# A minibinder for reactive intermediate/imine deaminase: design notes

The target is a bacterial reactive intermediate/imine deaminase.

Target sequence: MEHRSPPASPALPFNDAVRSGDMRYVAGHLGIDPKTGSVPSDPEAEARLLMGAVQRTLERAGFTMDDFVSVTVYCTDLGLYDAFNKIYAGYFHGPHPARAFIGVGELLRGARFEVQGVAQKTARH

Starting binder, 66 residues: SEVEEERRMIEEAPKDYNPEQLEAAQGAVKAELRKVPNESPEGKALGRMLVTLQDMWGDKVAEEMQ

In silico complex, binder last:
């Protein structure tokens, strides 16, 4: 498969010509029930609250879930991988972002999952 | 103390905080959460406050993009 060559100017020292929009680093979210302040005991309920919270944060910021370019998932029990993925996939309608899924020993609040990521939109004034 | 300053920053997170200040406030809440039992009244209140700060972050990002 061949790629079209970019315009000839490879010796320039920069990158100011490669600006693609506003980029935001989304801080780690936990599956906290906003009414109780607690993480549910059921891991699937936790995952739904978590992904819903991430979606809510992006939508309030003027982004959609499909604007994610990179996602990191932290998980305390990798036996939950398939169950989490089933819920996670439902939040994306286009190609999924690049993702790492990482086993950790412990998360705040007794959480089993935490999600952070990077979202990007076209630049605006 | 450092704990009292962190709590004041969270409780006094003004409507004029920018997204970076709201990210710092989220970090302060997470630091406090490490110090209290998960099901304590304080732990639950801090959990709700974290959700509120994330909502505010979203609103302020949208304002910056306009």
């Amino acid at each position: 498969m061949e790629h079209r060559s970019p315009p000839a100017s490879p010796a320039l020292p920069f990158n100011d010509a490669v600006r693609s929009g506003d980029m935001r680093y989304v801080a780690g979210h936990l599956g906290i029930d906003p009414k109780t302040g607690s993480v549910p005991s059921d891991p699937e309920a936790e995952a739904r609250l978590l992904m819903g919270a991430v979606q809510r944060t992006l939508e309030r910021a003027g982004f959609t879930m499909d604007d994610f370019v990179s996602v990191t998932v932290y998980c305390t029990d990798l036996g939950l991988y398939d169950a989490f993925n089933k819920i996670y996939a439902g939040y994306f309608h286009g190609p999924h972002p690049a993702r790492a899924f990482i086993g950790v020993g412990e998360l705040l609040r007794g959480a089993r999952f935490e999600v952070q990521g990077v979202a990007q939109k076209t630049a605006r004034h | 103390s450092e704990v009292e300053e962190e709590r004041r920053m969270i409780e006094e997170a003004p409507k004029d905080y920018n997204p970076e200040q709201l990210e710092a406030a989220q970090g302060a809440v997470k630091a406090e959460l490490r110090k209290v039992p998960n099901e304590s009244p304080e732990g639950k209140a801090l959990g709700r406050m974290l959700v509120t700060l994330q909502d505010m972050w979203g609103d302020k990002v949208a304002e910056e993009m306009q």

Every gain, loss and neutral result below, like the structures themselves, is a computational estimate, not a measurement.

## Round 1: Q26F

The Q26F variant, with its edit in helix 2, shows much poorer predicted binding than the starting design, which remains the incumbent. Gln26 only grazes the target's Ala27, and Phe26 finds no lasting contact at all. Nearby, Lys30 loses both its side-chain hydrogen bond to the backbone of the target's Gly28 and its salt bridge with the target's Glu114, while Val51 gains contact with the target's Pro34. The bulky aromatic ring probably disturbs the fit around Lys30.

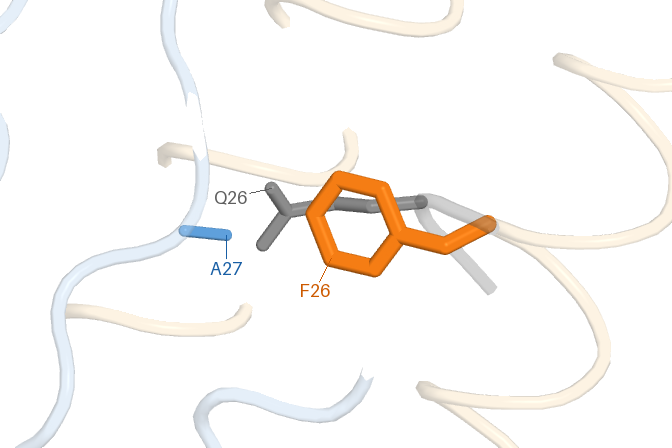
Close-up of Q26F beside the target's Ala27, with the old side chain in gray, the new one in orange and the target in blue. These views use one predicted model apiece and draw its polar contacts as dashes; a bond that most other predictions lack is treated as absent in the text.

## Round 2: P19A, E39I, L50V

Within the binder, the combined P19A, E39I and L50V change is predicted to decrease affinity for the target sharply, so the incumbent stays. In the incumbent, Pro19 (helix 2) lies at the edge of the target's Arg24, Glu39 (loop) hydrogen-bonds to the target's Ser38, and Leu50 (helix 3) just reaches the target's Ile32. The variant has no reliable docked position, so its new contacts can't be read. Isoleucine cannot replace glutamate's hydrogen bond, which may contribute, but the three edits aren't separated.

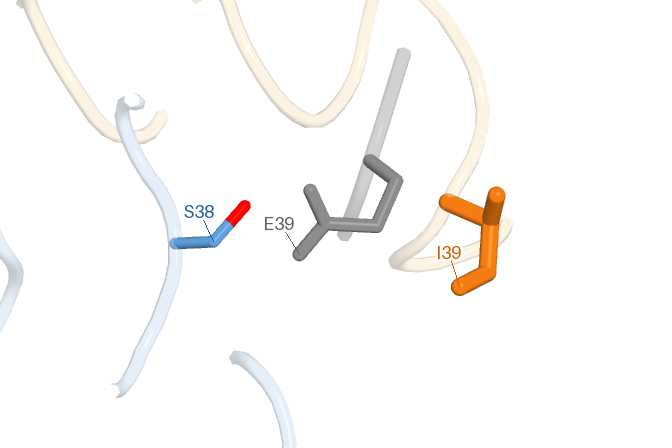
Close-up of E39I near the target's Ser38.

## Round 3: L33I, K44L, Q54L

Taken together, L33I, K44L and Q54L are predicted to make the binder hold the target less tightly than the incumbent, which is kept. Ile33 (helix 2) still rests against the target's Arg109, and Leu54 (helix 3) against the target's His29, as their predecessors do. Leu44 (helix 3) settles on the target's Ser38, where Lys44 had only light contacts with Thr36, Gly37, Ser38 and Arg109. Asn38 also gains a hydrogen bond to Arg109, and Val51 reaches Pro34. The contacts don't explain the loss.

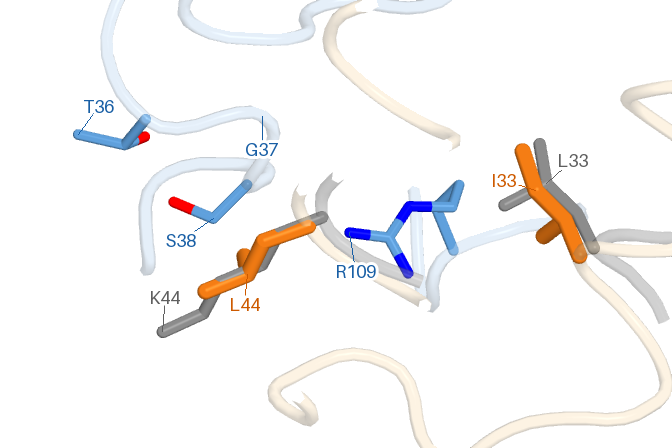
Close-up of L33I and K44L near the target's Thr36, Gly37, Ser38 and Arg109.

## Round 4: I10T, G47A, M65L

Carrying I10T, G47A and M65L, the complex with the target is predicted to be more stable than the incumbent, and all three edits are carried forward. Position 10, in helix 1, has no lasting target contact before or after. In helix 3, Gly47 only skims the target's Ile32 and Gly37, whereas Ala47 sits firmly against both and against Arg109. Leu65 keeps Met65's contacts with the target's Asp22 and Phe63 but gives up Lys121, and Arg48 loses its contact with Thr36. Alanine's added methyl group plausibly helps fill the space near Ile32, though the round can't assign credit to any one edit.

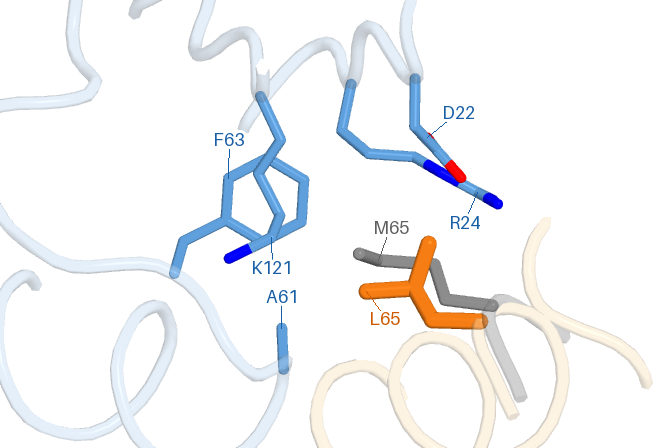
Close-up of M65L near the target's Asp22, Arg24, Ala61, Phe63 and Lys121.

## Round 5: Q66S

Predicted binding of this binder to the target, given Q66S, stays level, and the incumbent is unchanged. Residue 66 is the last in the chain, and neither glutamine nor serine makes a lasting contact with the target. With no contact to lose, a swap between two polar side chains would be expected to matter little.

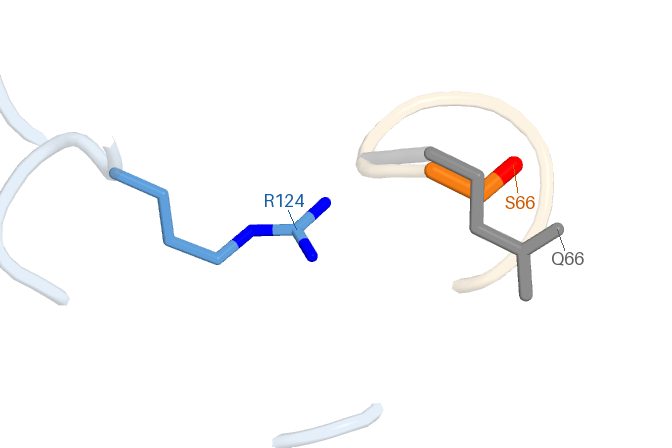
Close-up of Q66S at the end of the binder, with the target's Arg124.

## Round 6: E39D, G58A, L65Q

The variant combining E39D, G58A and L65Q shows poorer predicted binding, and the incumbent stays. Asp39 loses Glu39's hydrogen bond to the target's Ser38. Ala58 (helix 3) gains firmer contact with the target's Thr57, Arg60 and Ala61. Gln65 gives up Leu65's place against Phe63 and only brushes Asp22 and Ala61, while Asp55 loses its backbone hydrogen bond to Arg60. A polar amide probably suits the surface near Phe63 less well than leucine does, but the edits' shares can't be told apart.

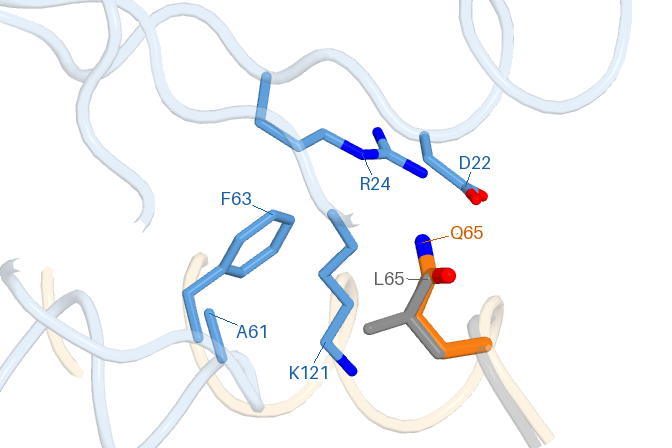
Close-up of L65Q near the target's Asp22, Arg24, Ala61, Phe63 and Lys121.

## Round 7: P19D

Within the binder, the P19D change is predicted to decrease its affinity for the target, leaving the incumbent in place. Pro19 has only a marginal contact with the target's Arg24. Asp19 forms a salt bridge with that arginine, a sensible pairing of opposite charges, and Asn38 gains a side-chain hydrogen bond to the backbone of Arg109. The target contacts therefore improve while the prediction worsens. Losing proline's rigidity may cost more than the new salt bridge returns.

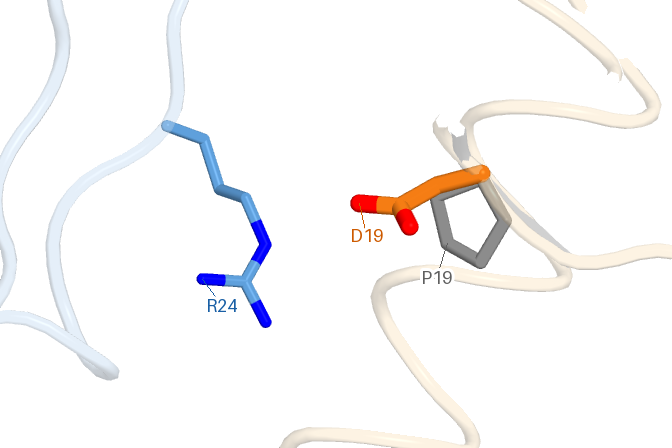
Close-up of P19D beside the target's Arg24.

## Round 8: P37I

Taken alone, the P37I variant is predicted to bind the target far less tightly than the incumbent, which is retained. Pro37 sits in the loop between helices 2 and 3, at the margin of the target's Arg109. With Ile37 the model finds no dependable docked position, so there are no new contacts to compare. Isoleucine is also nonpolar but lacks proline's ring, so the loop may lose a shape it needs.

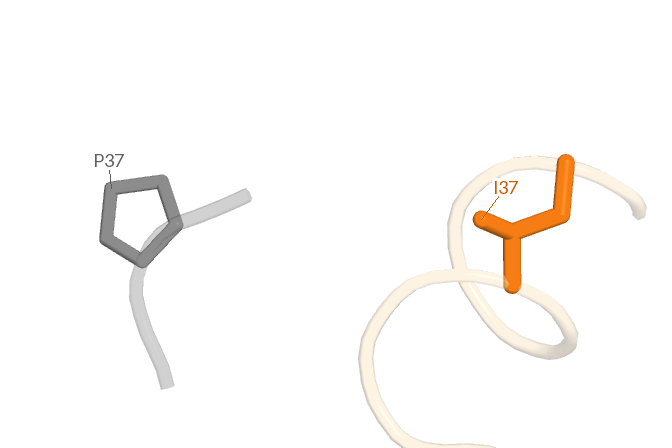
Close-up of P37I, with the variant laid onto the earlier design's pose; no target residue is close enough to be drawn.

## Round 9: E39M, A47D, R48I

Carrying E39M, A47D and R48I, the complex with the target is predicted to be far less stable than the incumbent, which stays. The incumbent has Glu39 bonded to the target's Ser38, Ala47 against Ile32, Gly37 and Arg109, and Arg48 (helix 3) resting on Pro34 while its side chain hydrogen-bonds to the backbone of Thr36. The variant has no trustworthy docked position. Methionine and isoleucine cannot make the hydrogen bonds of the residues they replace, a likely part of the problem, though the round doesn't separate the edits.

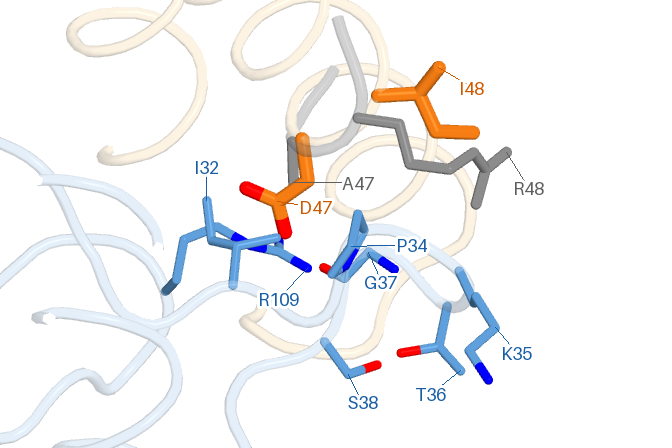
Close-up of A47D and R48I, laid onto the earlier design's pose, near the target's Ile32, Pro34, Lys35, Thr36, Gly37, Ser38 and Arg109.

## Round 10: R34W, N38W, R48M

Predicted binding, given R34W, N38W and R48M together, drops steeply, and the incumbent remains. Trp34 (helix 2) extends Arg34's contact with the target's Leu108 to Glu106 and Leu107. Trp38 (loop) keeps the backbone hydrogen bond to Arg109 and adds contacts with Glu106 and Gly110. Met48 touches Thr36 but loses Arg48's hydrogen bond to its backbone and the contact with Pro34. Elsewhere, Leu33 reaches Leu108, Gly43 gains a backbone bond to Arg109, and Lys44 leaves Gly37. The extra aromatic surface evidently doesn't compensate, perhaps because the bulk strains the fit.

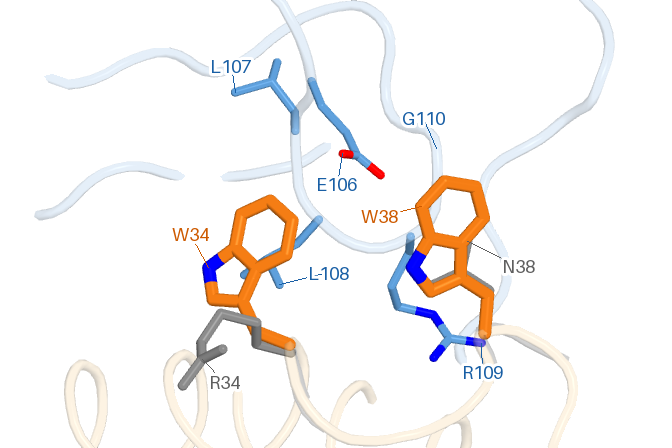
Close-up of R34W and N38W near the target's Glu106, Leu107, Leu108, Arg109 and Gly110.

## Round 11: L33M, N38H, D59F

The variant with L33M, N38H and D59F shows much poorer predicted binding, so the incumbent holds. Met33 and His38 keep their predecessors' contacts with the target's Arg109, including the backbone hydrogen bond from position 38. Phe59 (helix 3) lies against the target's Arg60, where Asp59 makes a salt bridge. Gly43 gains a backbone bond to Arg109 and Gln54 a side-chain bond to the backbone of Gly28, but Asp55 loses its backbone bond to Arg60. The lost negative charge at 59 is a plausible contributor, not a proven cause.

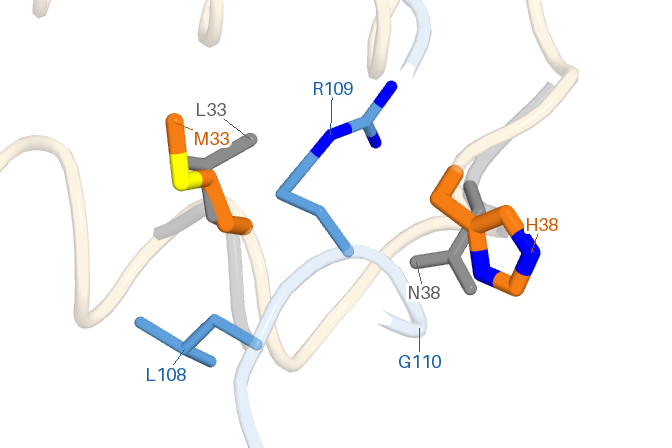
Close-up of L33M and N38H near the target's Leu108, Arg109 and Gly110.

## Round 12: N38Y, D55T, E64R

Within the binder, the joint N38Y, D55T and E64R change is predicted to decrease affinity for the target greatly, and the incumbent stays. Tyr38 keeps the backbone bond to the target's Arg109 and adds a side-chain bond to the backbone of Gly110. Thr55 (helix 3) still touches Arg60 but loses Asp55's salt bridges with Arg56 and Arg60 and its backbone bond to Arg60. Arg64 (helix 3) puts a positive charge near Arg24, where Glu64 makes a salt bridge. Gln54 gains a bond to the backbone of Gly28, and Leu65 loses Phe63. Removing acids that face arginines probably hurts, but the edits come as a set.

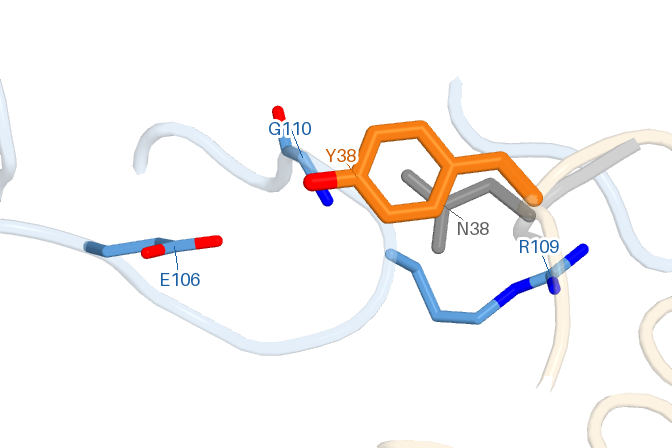
Close-up of N38Y near the target's Glu106, Arg109 and Gly110.

## Round 13: G43D

Taken alone, the G43D variant is predicted to bind the target far less tightly than the incumbent, which is kept. Gly43, at the start of helix 3, lightly touches the target's Arg109. Asp43 forms a salt bridge with it and rests against Gly37. Leu33 and Val36 gain backbone bonds to Arg109, and Asn38 trades its backbone bond there for a side-chain one. In return, Glu39 loses Ser38 and Lys44 loses Gly37. Opposite charges meet as they should, so the loss may come from fitting a larger side chain where glycine was.

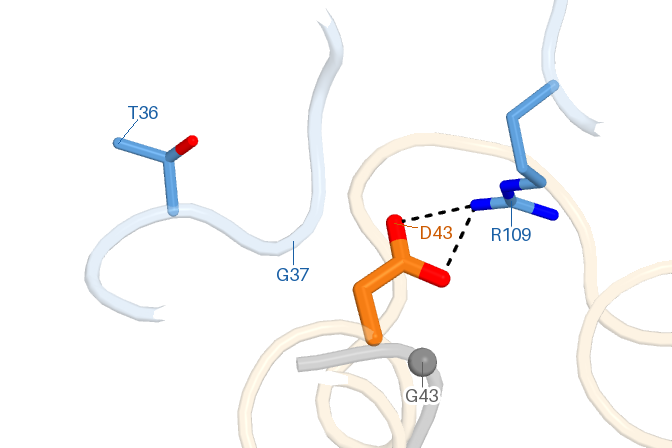
Close-up of G43D near the target's Thr36, Gly37 and Arg109, with the old binder laid onto the new pose.

## Round 14: P19Q

Carrying P19Q, the complex with the target is predicted to be far less stable than the incumbent, which remains. Gln19 hydrogen-bonds to the target's Arg24, which Pro19 scarcely meets. As with P19D, a new polar contact accompanies a worse prediction. The target contacts don't account for this; the loss of proline's rigidity is again a reasonable suspect.

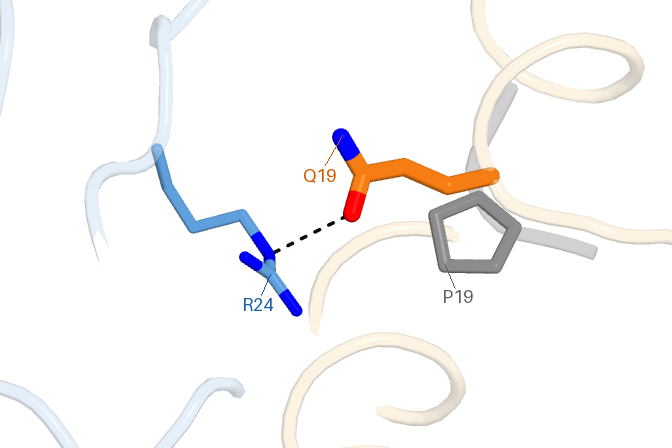
Close-up of P19Q beside the target's Arg24.

## Round 15: P14F

Predicted binding of this binder to the target, given P14F, rises, and the edit is carried forward. Neither Pro14 nor Phe14, in helix 1, has a lasting contact with the target. Elsewhere, Arg48 regains contact with Thr36, but Asp55 loses its salt bridge with Arg60, and Arg7 now lies near Arg56 and Arg60, where like charges should repel. The contacts don't explain the gain; an effect inside the binder is possible.

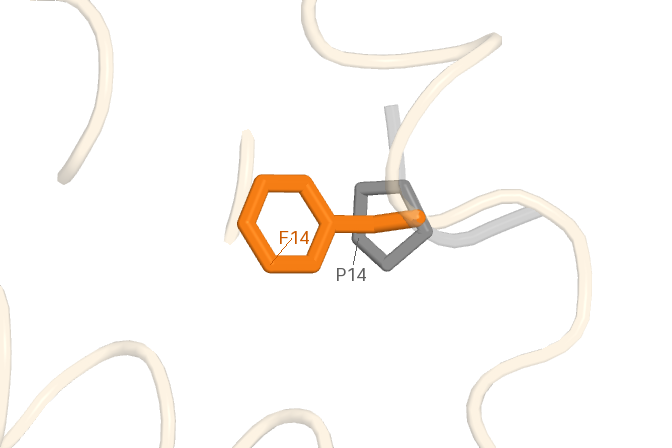
Close-up of P14F in helix 1; no target residue is close enough to be drawn.

## Round 16: A47E

The A47E variant shows poorer predicted binding, and the incumbent stays. Glu47 keeps Ala47's contact with the target's Ile32 but loses Gly37 and Arg109. Neighbouring Arg48 loses Pro34, Thr36 and its bond to the Thr36 backbone. Lys44 gains a side-chain bond to that same backbone, and Asp55 regains its salt bridge with Arg60. A charged, longer side chain probably suits this spot beside Ile32 less well than a small nonpolar one.

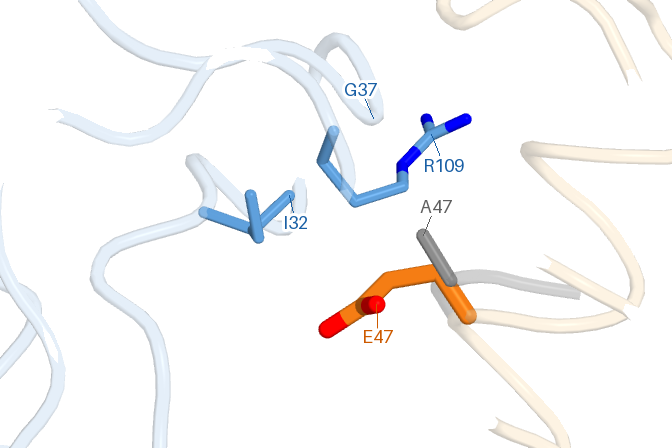
Close-up of A47E near the target's Ile32, Gly37 and Arg109.

## Round 17: E39L, V61A, L65I

Within the binder, the combined E39L, V61A and L65I change is predicted to decrease affinity for the target, so the incumbent stays. Leu39 loses the hydrogen bond to the target's Ser38. Ala61 (helix 3) keeps contact with Arg24 and adds a backbone bond to it, but no longer reaches the target's Ala61. Ile65 loses both Asp22 and Phe63. Less nonpolar contact at the end of helix 3 may explain part of the decline, though no edit is isolated.

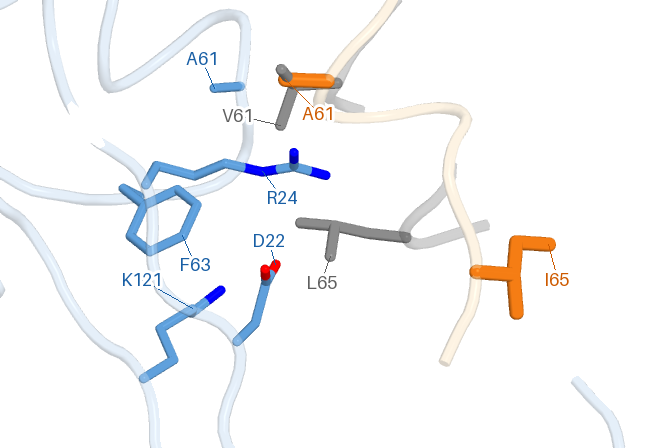
Close-up of V61A and L65I near the target's Asp22, Arg24, Ala61, Phe63 and Lys121.

## Round 18: L33V, R48H, E64P

Taken together, L33V, R48H and E64P are predicted to make the binder hold the target less tightly than the incumbent, which is retained. Val33 keeps Arg109 and adds Leu108. His48 exchanges Arg48's contacts with Pro34 and Thr36 for Gly37, and its side chain bonds to the backbone of Pro34 and Gly37. Pro64 loses the salt bridge with Arg24. Asp55 regains Arg60, while Arg34 loses Leu108, Ala47 loses Arg109 and Leu65 loses Asp22. The missing charge at 64 is one likely cost among several changes.

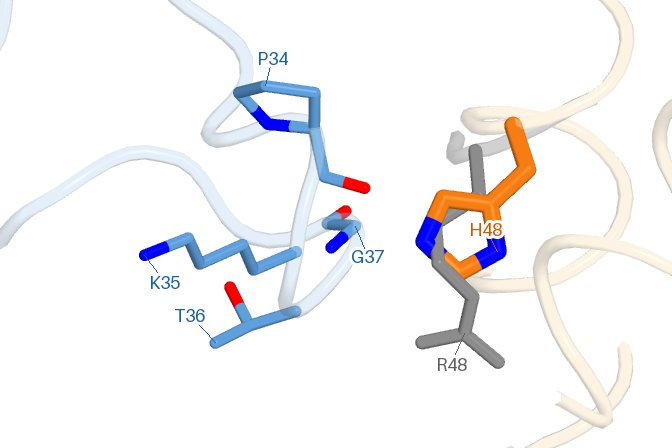
Close-up of R48H near the target's Pro34, Lys35, Thr36 and Gly37.

## Round 19: E64D

Carrying E64D, the complex with the target is predicted to be as stable as the incumbent, which stays. Asp64 makes the same salt bridge with the target's Arg24 as Glu64. The shorter acid keeps the negative charge, which is probably what counts here.

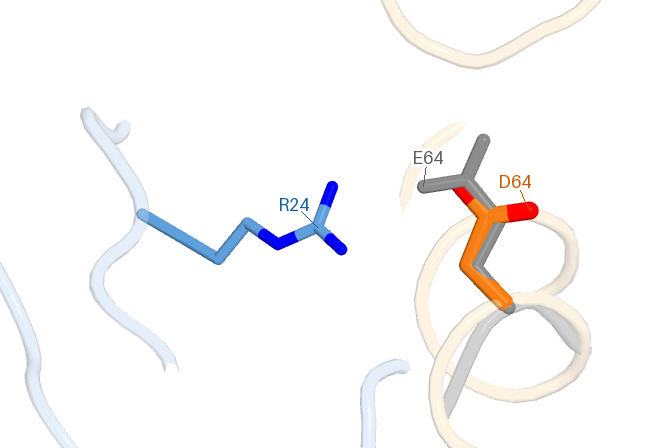
Close-up of E64D beside the target's Arg24.

## The final design

The best design is the incumbent from round 15, carrying I10T, G47A, M65L and P14F. It is predicted to bind far better than the start, though whether it really binds is unknown.

Final binder sequence: SEVEEERRMTEEAFKDYNPEQLEAAQGAVKAELRKVPNESPEGKALARMLVTLQDMWGDKVAEELQ

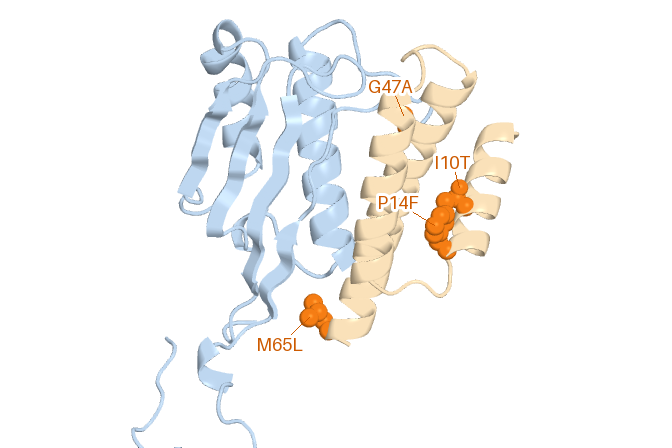
The whole final complex, with the target in pale blue, the binder in pale orange and the side chains that differ from the start as orange spheres.

## What this target wants from a binder

The predictions favor acids on helix 3 facing the target's arginines: Asp55 toward Arg56 and Arg60, Asp59 toward Arg60, and position 64 toward Arg24. At 64, aspartate serves as well as glutamate, while arginine and proline appear only in weaker combinations. Position 47 favors a small nonpolar residue; glutamate alone does worse, and aspartate falls in a failing set. Leucine looks suitable at 65, beside Asp22 and Phe63, with glutamine and isoleucine both in weaker sets.

Around the loop, the predictions favor keeping Glu39 for the target's Ser38, Arg48 for the Thr36 backbone, and Leu33 and Asn38 beside Arg109, although every substitute at these four positions was tried in company. Lys30, which reaches Gly28 and Glu114, also seems worth protecting.

The clearest cautions concern Pro19, Pro37 and Gly43, where single edits lower predicted binding even when, at 19 and 43, they add a polar contact to an arginine. A new salt bridge or a larger aromatic surface is no guarantee of improvement. Nor must a useful edit touch the target, as P14F suggests.